Changing a minibinder against a bacterial ABM domain-containing protein

The starting design was an 89-residue minibinder, modelled with its second helix lying against a mostly helical site on the target, a bacterial ABM domain-containing protein.

Target sequence: MLVNNETCVSTKPYFEIPDKHVAEFLEFCDKFIAKTANEPKCMHYIFSFDGNKGHCQECYEDAEGVLAHLQNIDELNRQAMHLATIFRYEVHGPKSELDKLRGPLAFLNPIYYETRCGFRKVLEPTS

Starting binder sequence: MSEAERRALERIRRLARVLERGLVTDRATLNLLIRQMFLFIGIDLGIDIDARIEGNELVVTITGDYDPDDPVIREVTDALDYIRELVRR

Folding the sequences together gives this model.
């Protein structure tokens, strides 16, 4: 029996960045983080790299959080997308949330993974 | 036809299907989809496409060095006419 109360939606872009663009792309990552930090539905937003291949670990409370993020970074994205290629894009979440995203995210041609089971912890701040 | 050209044509066909199925009804979200889809189409074709929604109209500007008689470009511009009608619905 599946027990899952999680509505969290994770988006997972994977980038390949030509070597000549890596330094400029990293500067954009700082701008993306600064812009995204104010989004009330963004739960985490983390860039990670293996040389010229990058990944952004993103999680939002729901599909509306994903769409709000895309609106928030629309202009920044237009400036940055000439620097890198997204070669894989995944979206993970409950079916009802994924169904809200199939149209709006079509430009990324995502691979959709329906959440089956799992949990997320919210830890209390220690300061 | 190049791989990039195939990707561009696949994107515009996917956009048409999304619009036909009514998968995006919010106008701000539709504008986002349109702007992003044509950004990637332009990158694939090596041209600059600025597409957006103003009211009920699709507004498109294409700049860059392209042959308007190129079969791929003509397919894109023909599909733009169709998408323009879908946006007006």
């Amino acid at each position: 029996m599946l027990v899952n109360n999680e509505t969290c939606v994770s988006t997972k872009p994977y980038f390949e960045i030509p070597d000549k663009h890596v330094a400029e792309f990293l500067e954009f990552c700082d701008k993306f983080i600064a812009k995204t930090a104010n989004e009330p539905k963004c739960m985490h937003y983390i860039f990670s790299f293996d040389g010229n291949k990058g990944h952004c670990q993103e999680c939002y409370e729901d599909a509306e959080g994903v769409l709000a993020h895309l609106q928030n970074i629309d202009e920044l994205n237009r400036q940055a997308m000439h620097l890198a290629t997204i070669f894989r894009y995944e979206v993970h979440g409950p079916k009802s949330e994924l169904d809200k995203l199939r149209g709006p995210l079509a430009f990324l041609n995502p691979i959709y993974y329906e959440t089956r089971c799992g949990f997320r912890k919210v830890l209390e701040p220690t300061s | 036809m190049s791989e990039a050209e195939r990707r561009a044509l696949e994107r515009i066909r996917r956009l048409a299907r999304v619009l036909e199925r009514g998968l995006v009804t919010d106008r701000a979200t539709l504008n986002l989809l349109i702007r992003q889809m044509f950004l990637f189409i332009g990158i694939d074709l090596g041209i600059d496409i600025d597409a957006r929604i103003e009211g009920n109209e699709l507004v498109v500007t294409i700049t860059g060095d392209y042959d308007p008689d190129d079969p791929v470009i003509r397919e894109v511009t023909d599909a733009l006419d169709y998408i323009r009608e879908l946006v007006r619905r």

The second helix reached target residues from L70 to H82, and its L33, Q36, M37 and F40 gathered around target F107. The binder's first helix and the following loop covered the target from G103 to N109. Each round made changes to the best design so far, called the reference. Every gain, loss or lack of effect described here, like every structure, was estimated by computation rather than measured.

Round 1 changed L to S at position 39, where the binder's leucine rested against target R78. Predicted binding was reduced. The serine formed a hydrogen bond with R78 and touched target M81, while binder M37 lost target A106. A small polar group was probably a poor substitute for leucine against these long side chains.

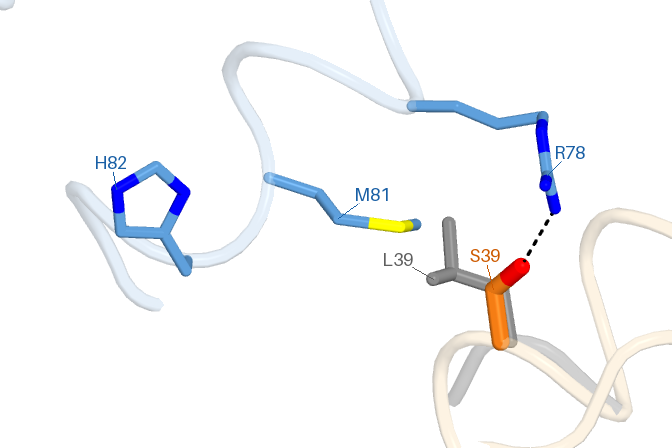
L to S at binder position 39, with the old side chain in gray, the new one in orange and target R78, M81 and H82 in blue. The close-ups each come from a single predicted structure, whose polar contacts are dashed; the text follows the consensus of the predictions, so the two can differ.

Round 2 changed V to Y at position 18, A to I at 28 and F to Y at 40. On the target, the valine had touched G103, the alanine's backbone had hydrogen-bonded to Q71, and the phenylalanine had met M81, F107 and L108. The variant came out far behind in the prediction and could not be placed reliably. The larger side chains may have crowded the interface, but their effects could not be separated.

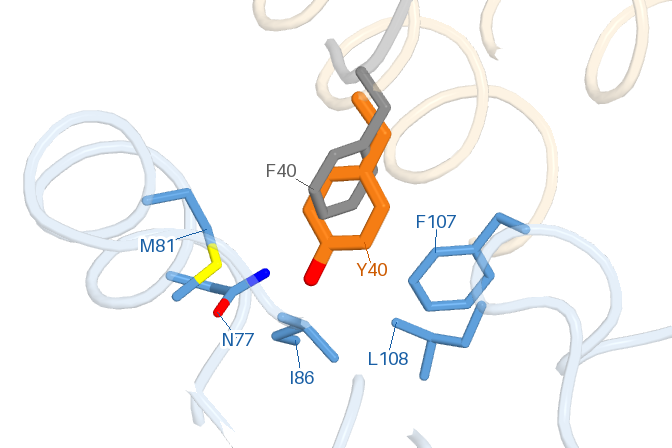
F to Y at binder position 40, with target N77, M81, I86, F107 and L108.

Round 3 changed R to Q at position 14 in the first helix, where the arginine lay against target A106 and N109. This was predicted to be very harmful. The glutamine hydrogen-bonded to both N109 and the backbone of A106, while binder L32 lost target D74. These contacts did not readily explain so large a drop.

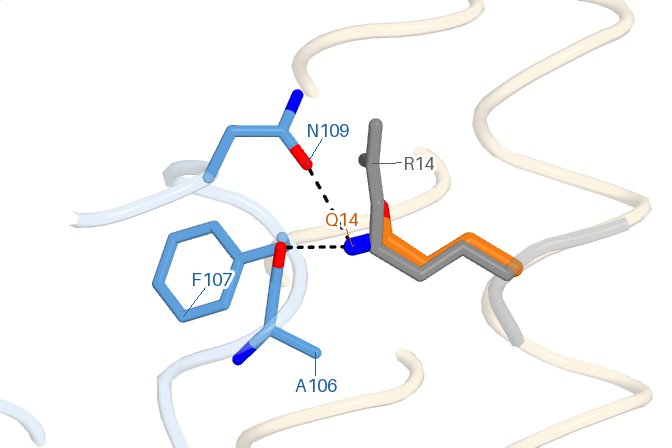
R to Q at binder position 14, with target A106, F107 and N109.

Round 4 changed M to E at position 37, L to M at 39 and D to A at 78. Binder M37 had touched target A106 and F107, and L39 target R78, whereas binder D78, in the third helix, had no lasting contact. Predicted binding was improved, and this design became the reference. E37 kept target F107, M39 spanned target R78 and M81, and A78 stayed out of the interface. On the binder's first strand, D48 gained a salt bridge and I49 a backbone hydrogen bond to target R78. Fuller engagement of that arginine may have outweighed its new proximity to the positive binder R52 and some lost packing, though no single change could be credited.

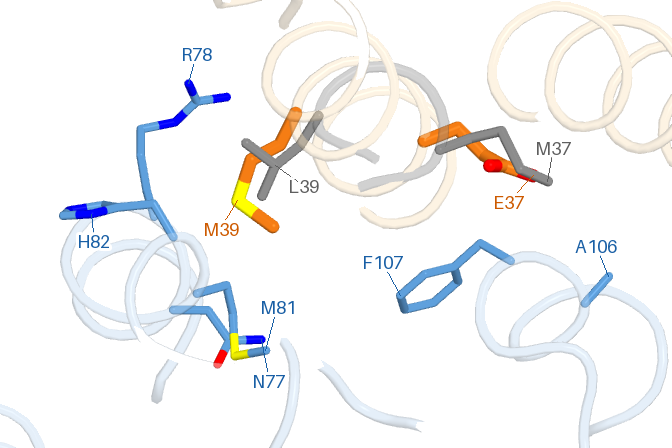
L to M at binder position 39 and M to E at 37, with target R78, M81, A106 and F107.

Round 5 changed R to M at position 11, V to K at 24 and D to I at 48. The arginine had hydrogen-bonded to the backbone of target F107, the valine had covered target G103 and P104, and the aspartate had paired with target R78. Predicted binding fell sharply, and no dependable bound arrangement emerged. Removing polar partners while putting a charge beside a nonpolar patch was a plausible cause.

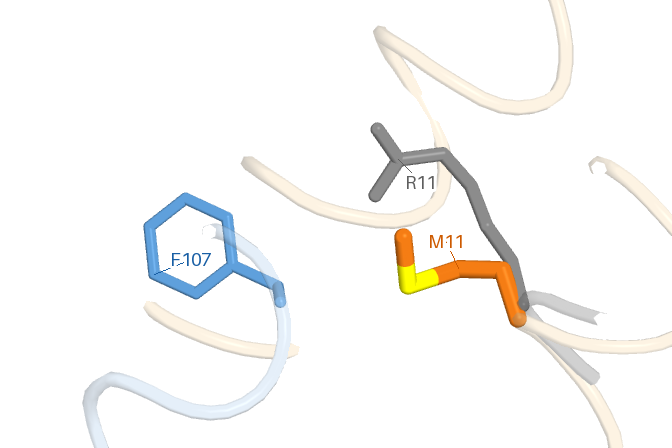
R to M at binder position 11, overlaid on the earlier design's pose, with target F107.

Round 6 changed A to P at position 51, a first-strand site with no persistent target contact. The variant came out ahead in the prediction and became the reference. The proline made no lasting contact either, but binder L32 regained target D74, binder R35 gained a backbone hydrogen bond with target R78, and binder R52 no longer sat near R78. Proline restricts the backbone, so it may have settled the strand in a more favorable position.

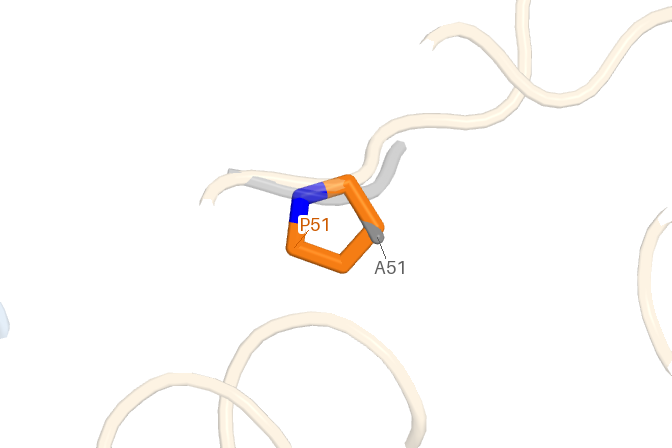
A to P at binder position 51, with no target residue near enough to be drawn.

Round 7 changed R to D at position 11 and T to I at 29. The arginine had bonded to the backbone of target F107, and the threonine had touched target P104. Together the changes were predicted to be very harmful. D11 lost steady contact, although I29 reached target L67 as well as P104, and binder D50 formed a salt bridge with target R78. The shorter, oppositely charged residue at 11 was a reasonable suspect, but it was not tested alone.

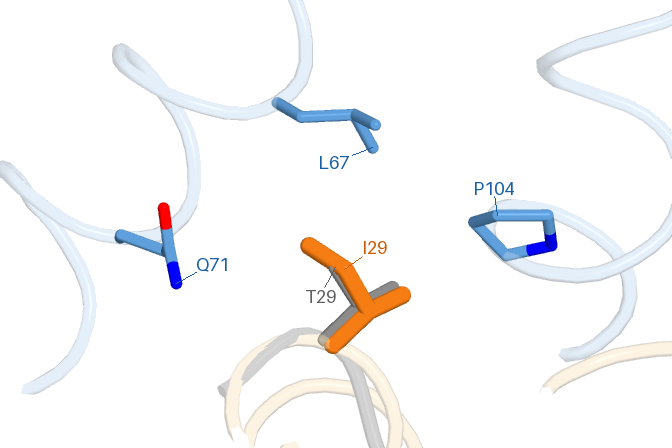
T to I at binder position 29, with target L67, Q71 and P104.

Round 8 changed A to I at position 28 and R to K at 35. The alanine's backbone had bonded to target Q71, while the arginine had formed salt bridges with target D74 and E75 and a backbone hydrogen bond with target R78. Predicted binding was greatly reduced, leaving the binder's placement uncertain. Lysine keeps the charge but lacks arginine's broad hydrogen-bonding group, and isoleucine adds bulk, so either could have contributed.

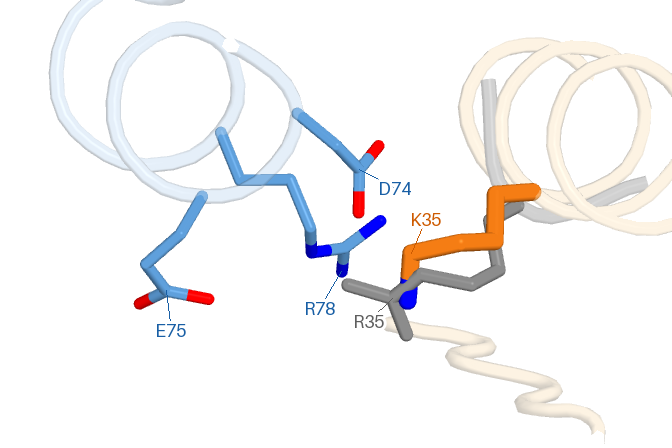
R to K at binder position 35, with target D74, E75 and R78.

Round 9 changed L to Q at position 23 and Q to G at 36. The loop leucine had touched target G103, and the glutamine had hydrogen-bonded to target D74 and N77 while leaning on F107. The pair was predicted to be helpful and was carried into the reference. Both new residues only grazed the target. Binder T29 gained target L67 and F40 regained target L108, while some contacts of binder R14, A28 and L32 disappeared. Removing the side chain at 36 may have let the helix seat differently, though neither change was isolated.

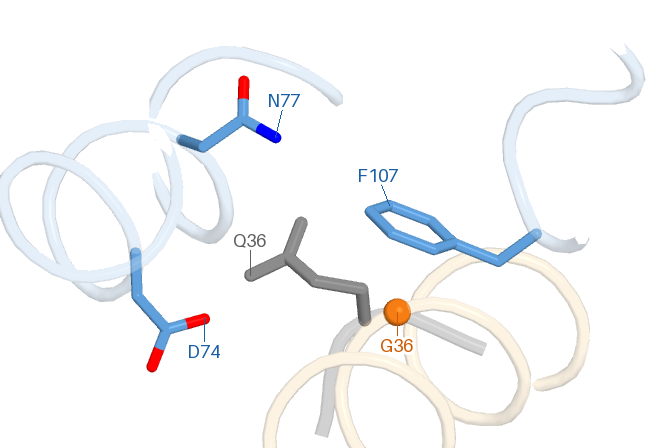
Q to G at binder position 36, with target D74, N77 and F107.

Round 10 changed G to Y at position 36, M to E at 39 and F to L at 40. On the target, the glycine had skimmed F107, the methionine had covered R78 and M81, and the phenylalanine had met M81, F107 and L108. The prediction put this variant far behind. Y36 hydrogen-bonded to target D74 and N77 and packed widely, and E39 bonded to target R78 and H82, but L40 kept only target M81. The new polar contacts perhaps failed to repay the cost of shedding water and losing the phenylalanine's packing.

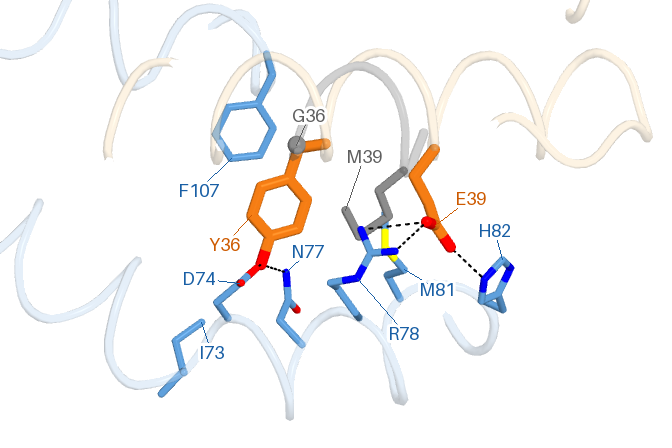
G to Y at binder position 36 and M to E at 39, with target D74, N77, R78, M81, H82 and F107.

Round 11 changed R to W at position 11, T to N at 29 and M to I at 39. Their respective target partners had been the F107 backbone, L67 and P104, and R78 and M81. Predicted binding dropped steeply. W11 lay against F107 without the hydrogen bond, N29 lost L67, and I39 kept its partners. Binder V18 also left target G103. The contacts pointed toward positions 11 and 29 without distinguishing between them.

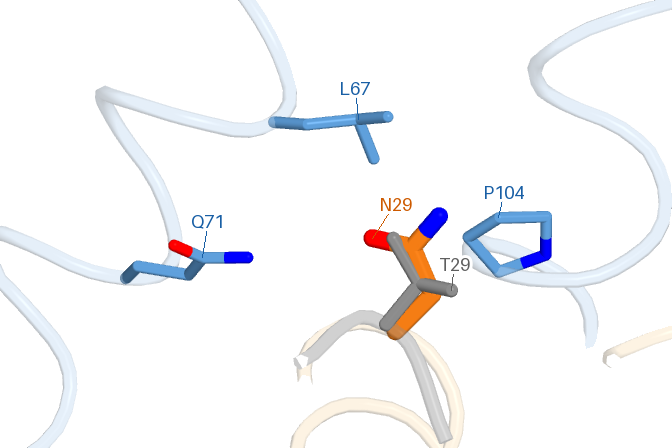
T to N at binder position 29, with target L67, Q71 and P104.

Round 12 changed A to Y at position 28, I to T at 43 and I to Y at 49. Binder A28 had brushed target Q71, I43 had rested on target M81, and I49 had made a backbone hydrogen bond to target R78. The combination was predicted to be strongly harmful. Y28 hydrogen-bonded to target Q71 and the L67 backbone, but T43 and Y49 scarcely reached their partners. Gains at one end of the site apparently could not offset losses elsewhere.

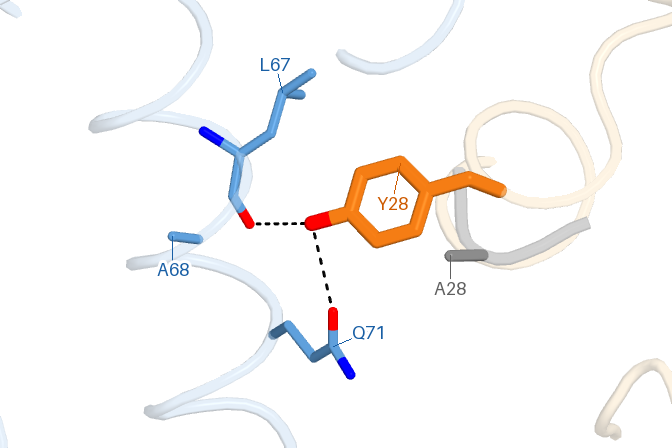
A to Y at binder position 28, with target L67, A68 and Q71.

Round 13 changed L to E at position 33, where the leucine sat against target F107. Predicted binding was greatly reduced. The glutamate made only glancing contact with target G103, P104 and F107, and binder V18 and V24 lost their hold on that patch. A carboxylate is costly to bury without a partner, which probably unsettled this nonpolar cluster.

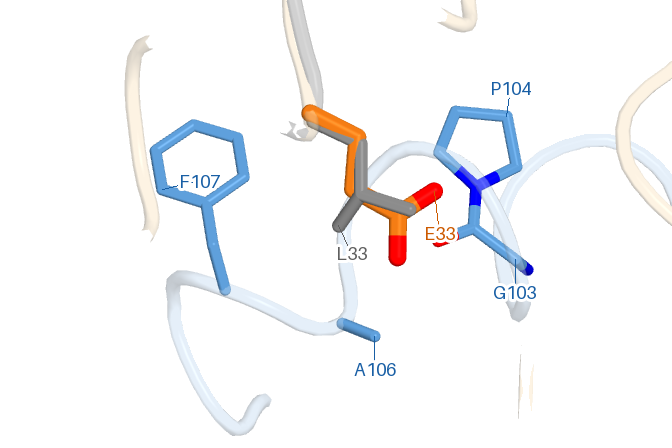
L to E at binder position 33, with target G103, P104, A106 and F107.

Round 14 changed M to Q at position 39, where the methionine spanned target R78 and M81. The variant came out behind in the prediction, even though the glutamine kept both contacts and hydrogen-bonded to the R78 backbone. Because glutamine is close to methionine in size, this suggested that polarity was the problem, as it may have been for serine.

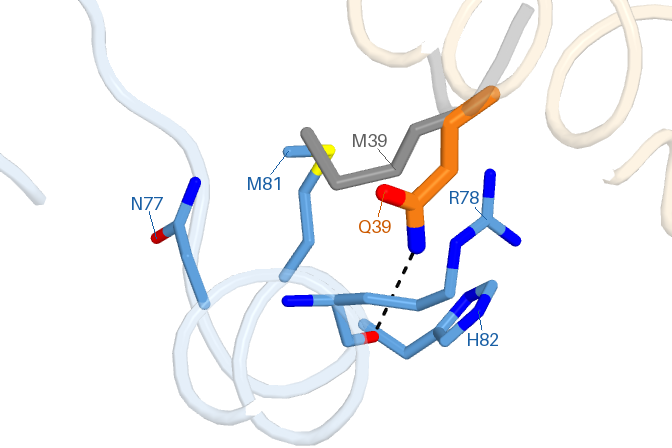
M to Q at binder position 39, with target N77, R78, M81 and H82.

Round 15 changed R to D at position 35, where the arginine paired with target D74 and E75 but lay near the positive target R78. The reversal was predicted to be harmful. D35 formed a salt bridge with R78 but faced the like-charged D74, and binder R52 lost its own bridge to E75. Matching the target's acidic pair seemed to matter more here than matching its arginine.

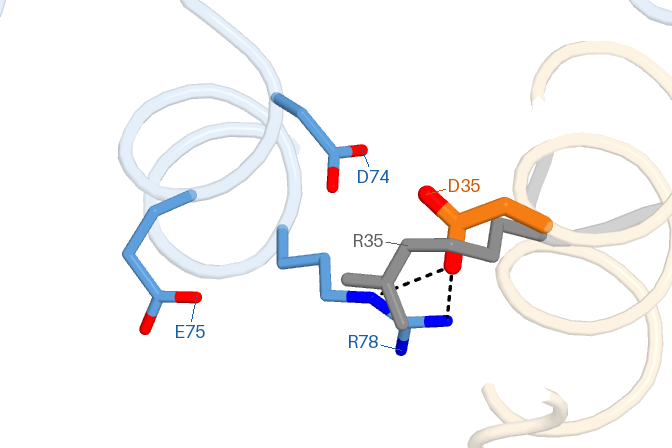
R to D at binder position 35, with target D74, E75 and R78.

Round 16 changed E to L at position 37, M to I at 39 and D to N at 50. The glutamate had touched target F107, the methionine target R78 and M81, and the aspartate target R78. Predicted binding was essentially unchanged, and the reference stayed. Each new residue kept the same partners. Added packing by binder R14 and I43 may have balanced losses elsewhere, which included the hydrogen bond from binder R11.

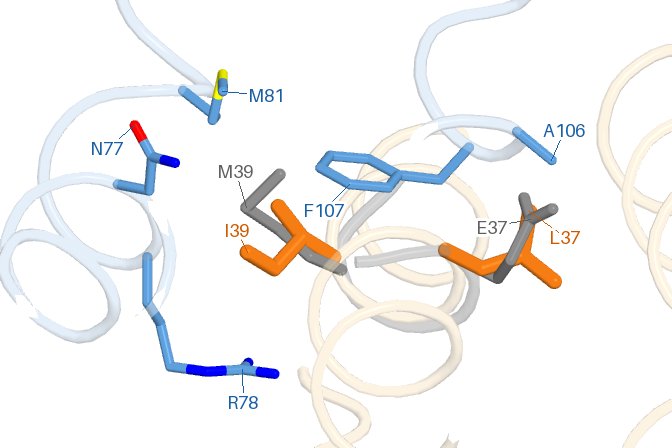
M to I at binder position 39 and E to L at 37, with target N77, R78, M81, A106 and F107.

The best design overall came from round 9, with a confidently modelled interface and predicted binding far better than at the start. It carried Q23, G36, E37, M39, P51 and A78.

Final binder sequence: MSEAERRALERIRRLARVLERGQVTDRATLNLLIRGEFMFIGIDLGIDIDPRIEGNELVVTITGDYDPDDPVIREVTAALDYIRELVRR

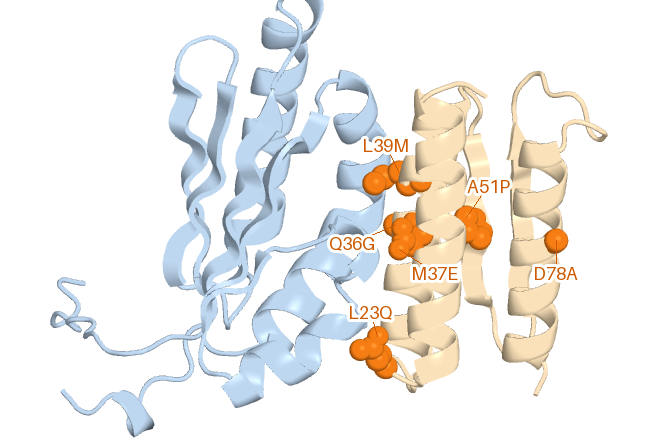
The whole final complex, with the target in pale blue, the binder in pale orange and side chains that differ from the start as orange spheres.

Against this target, the predictions favor nonpolar coverage of the G103 to L108 patch and of M81, supplied by binder V18, V24, L33, F40 and I43, with a hydrophobic residue such as methionine or isoleucine at 39. They also favor arginine at binder position 35, facing target D74 and E75, and at 14, beside target A106. Proline at 51 appears to help the strand where binder D48, I49 and D50 meet target R78. Arginine at 11 and glycine at 36 have support only from combined changes, while position 37 appears tolerant. The clearest things to avoid are an acidic residue at 33 or 35, a polar one at 39 and glutamine at 14, even where the replacement offers a new hydrogen bond or salt bridge.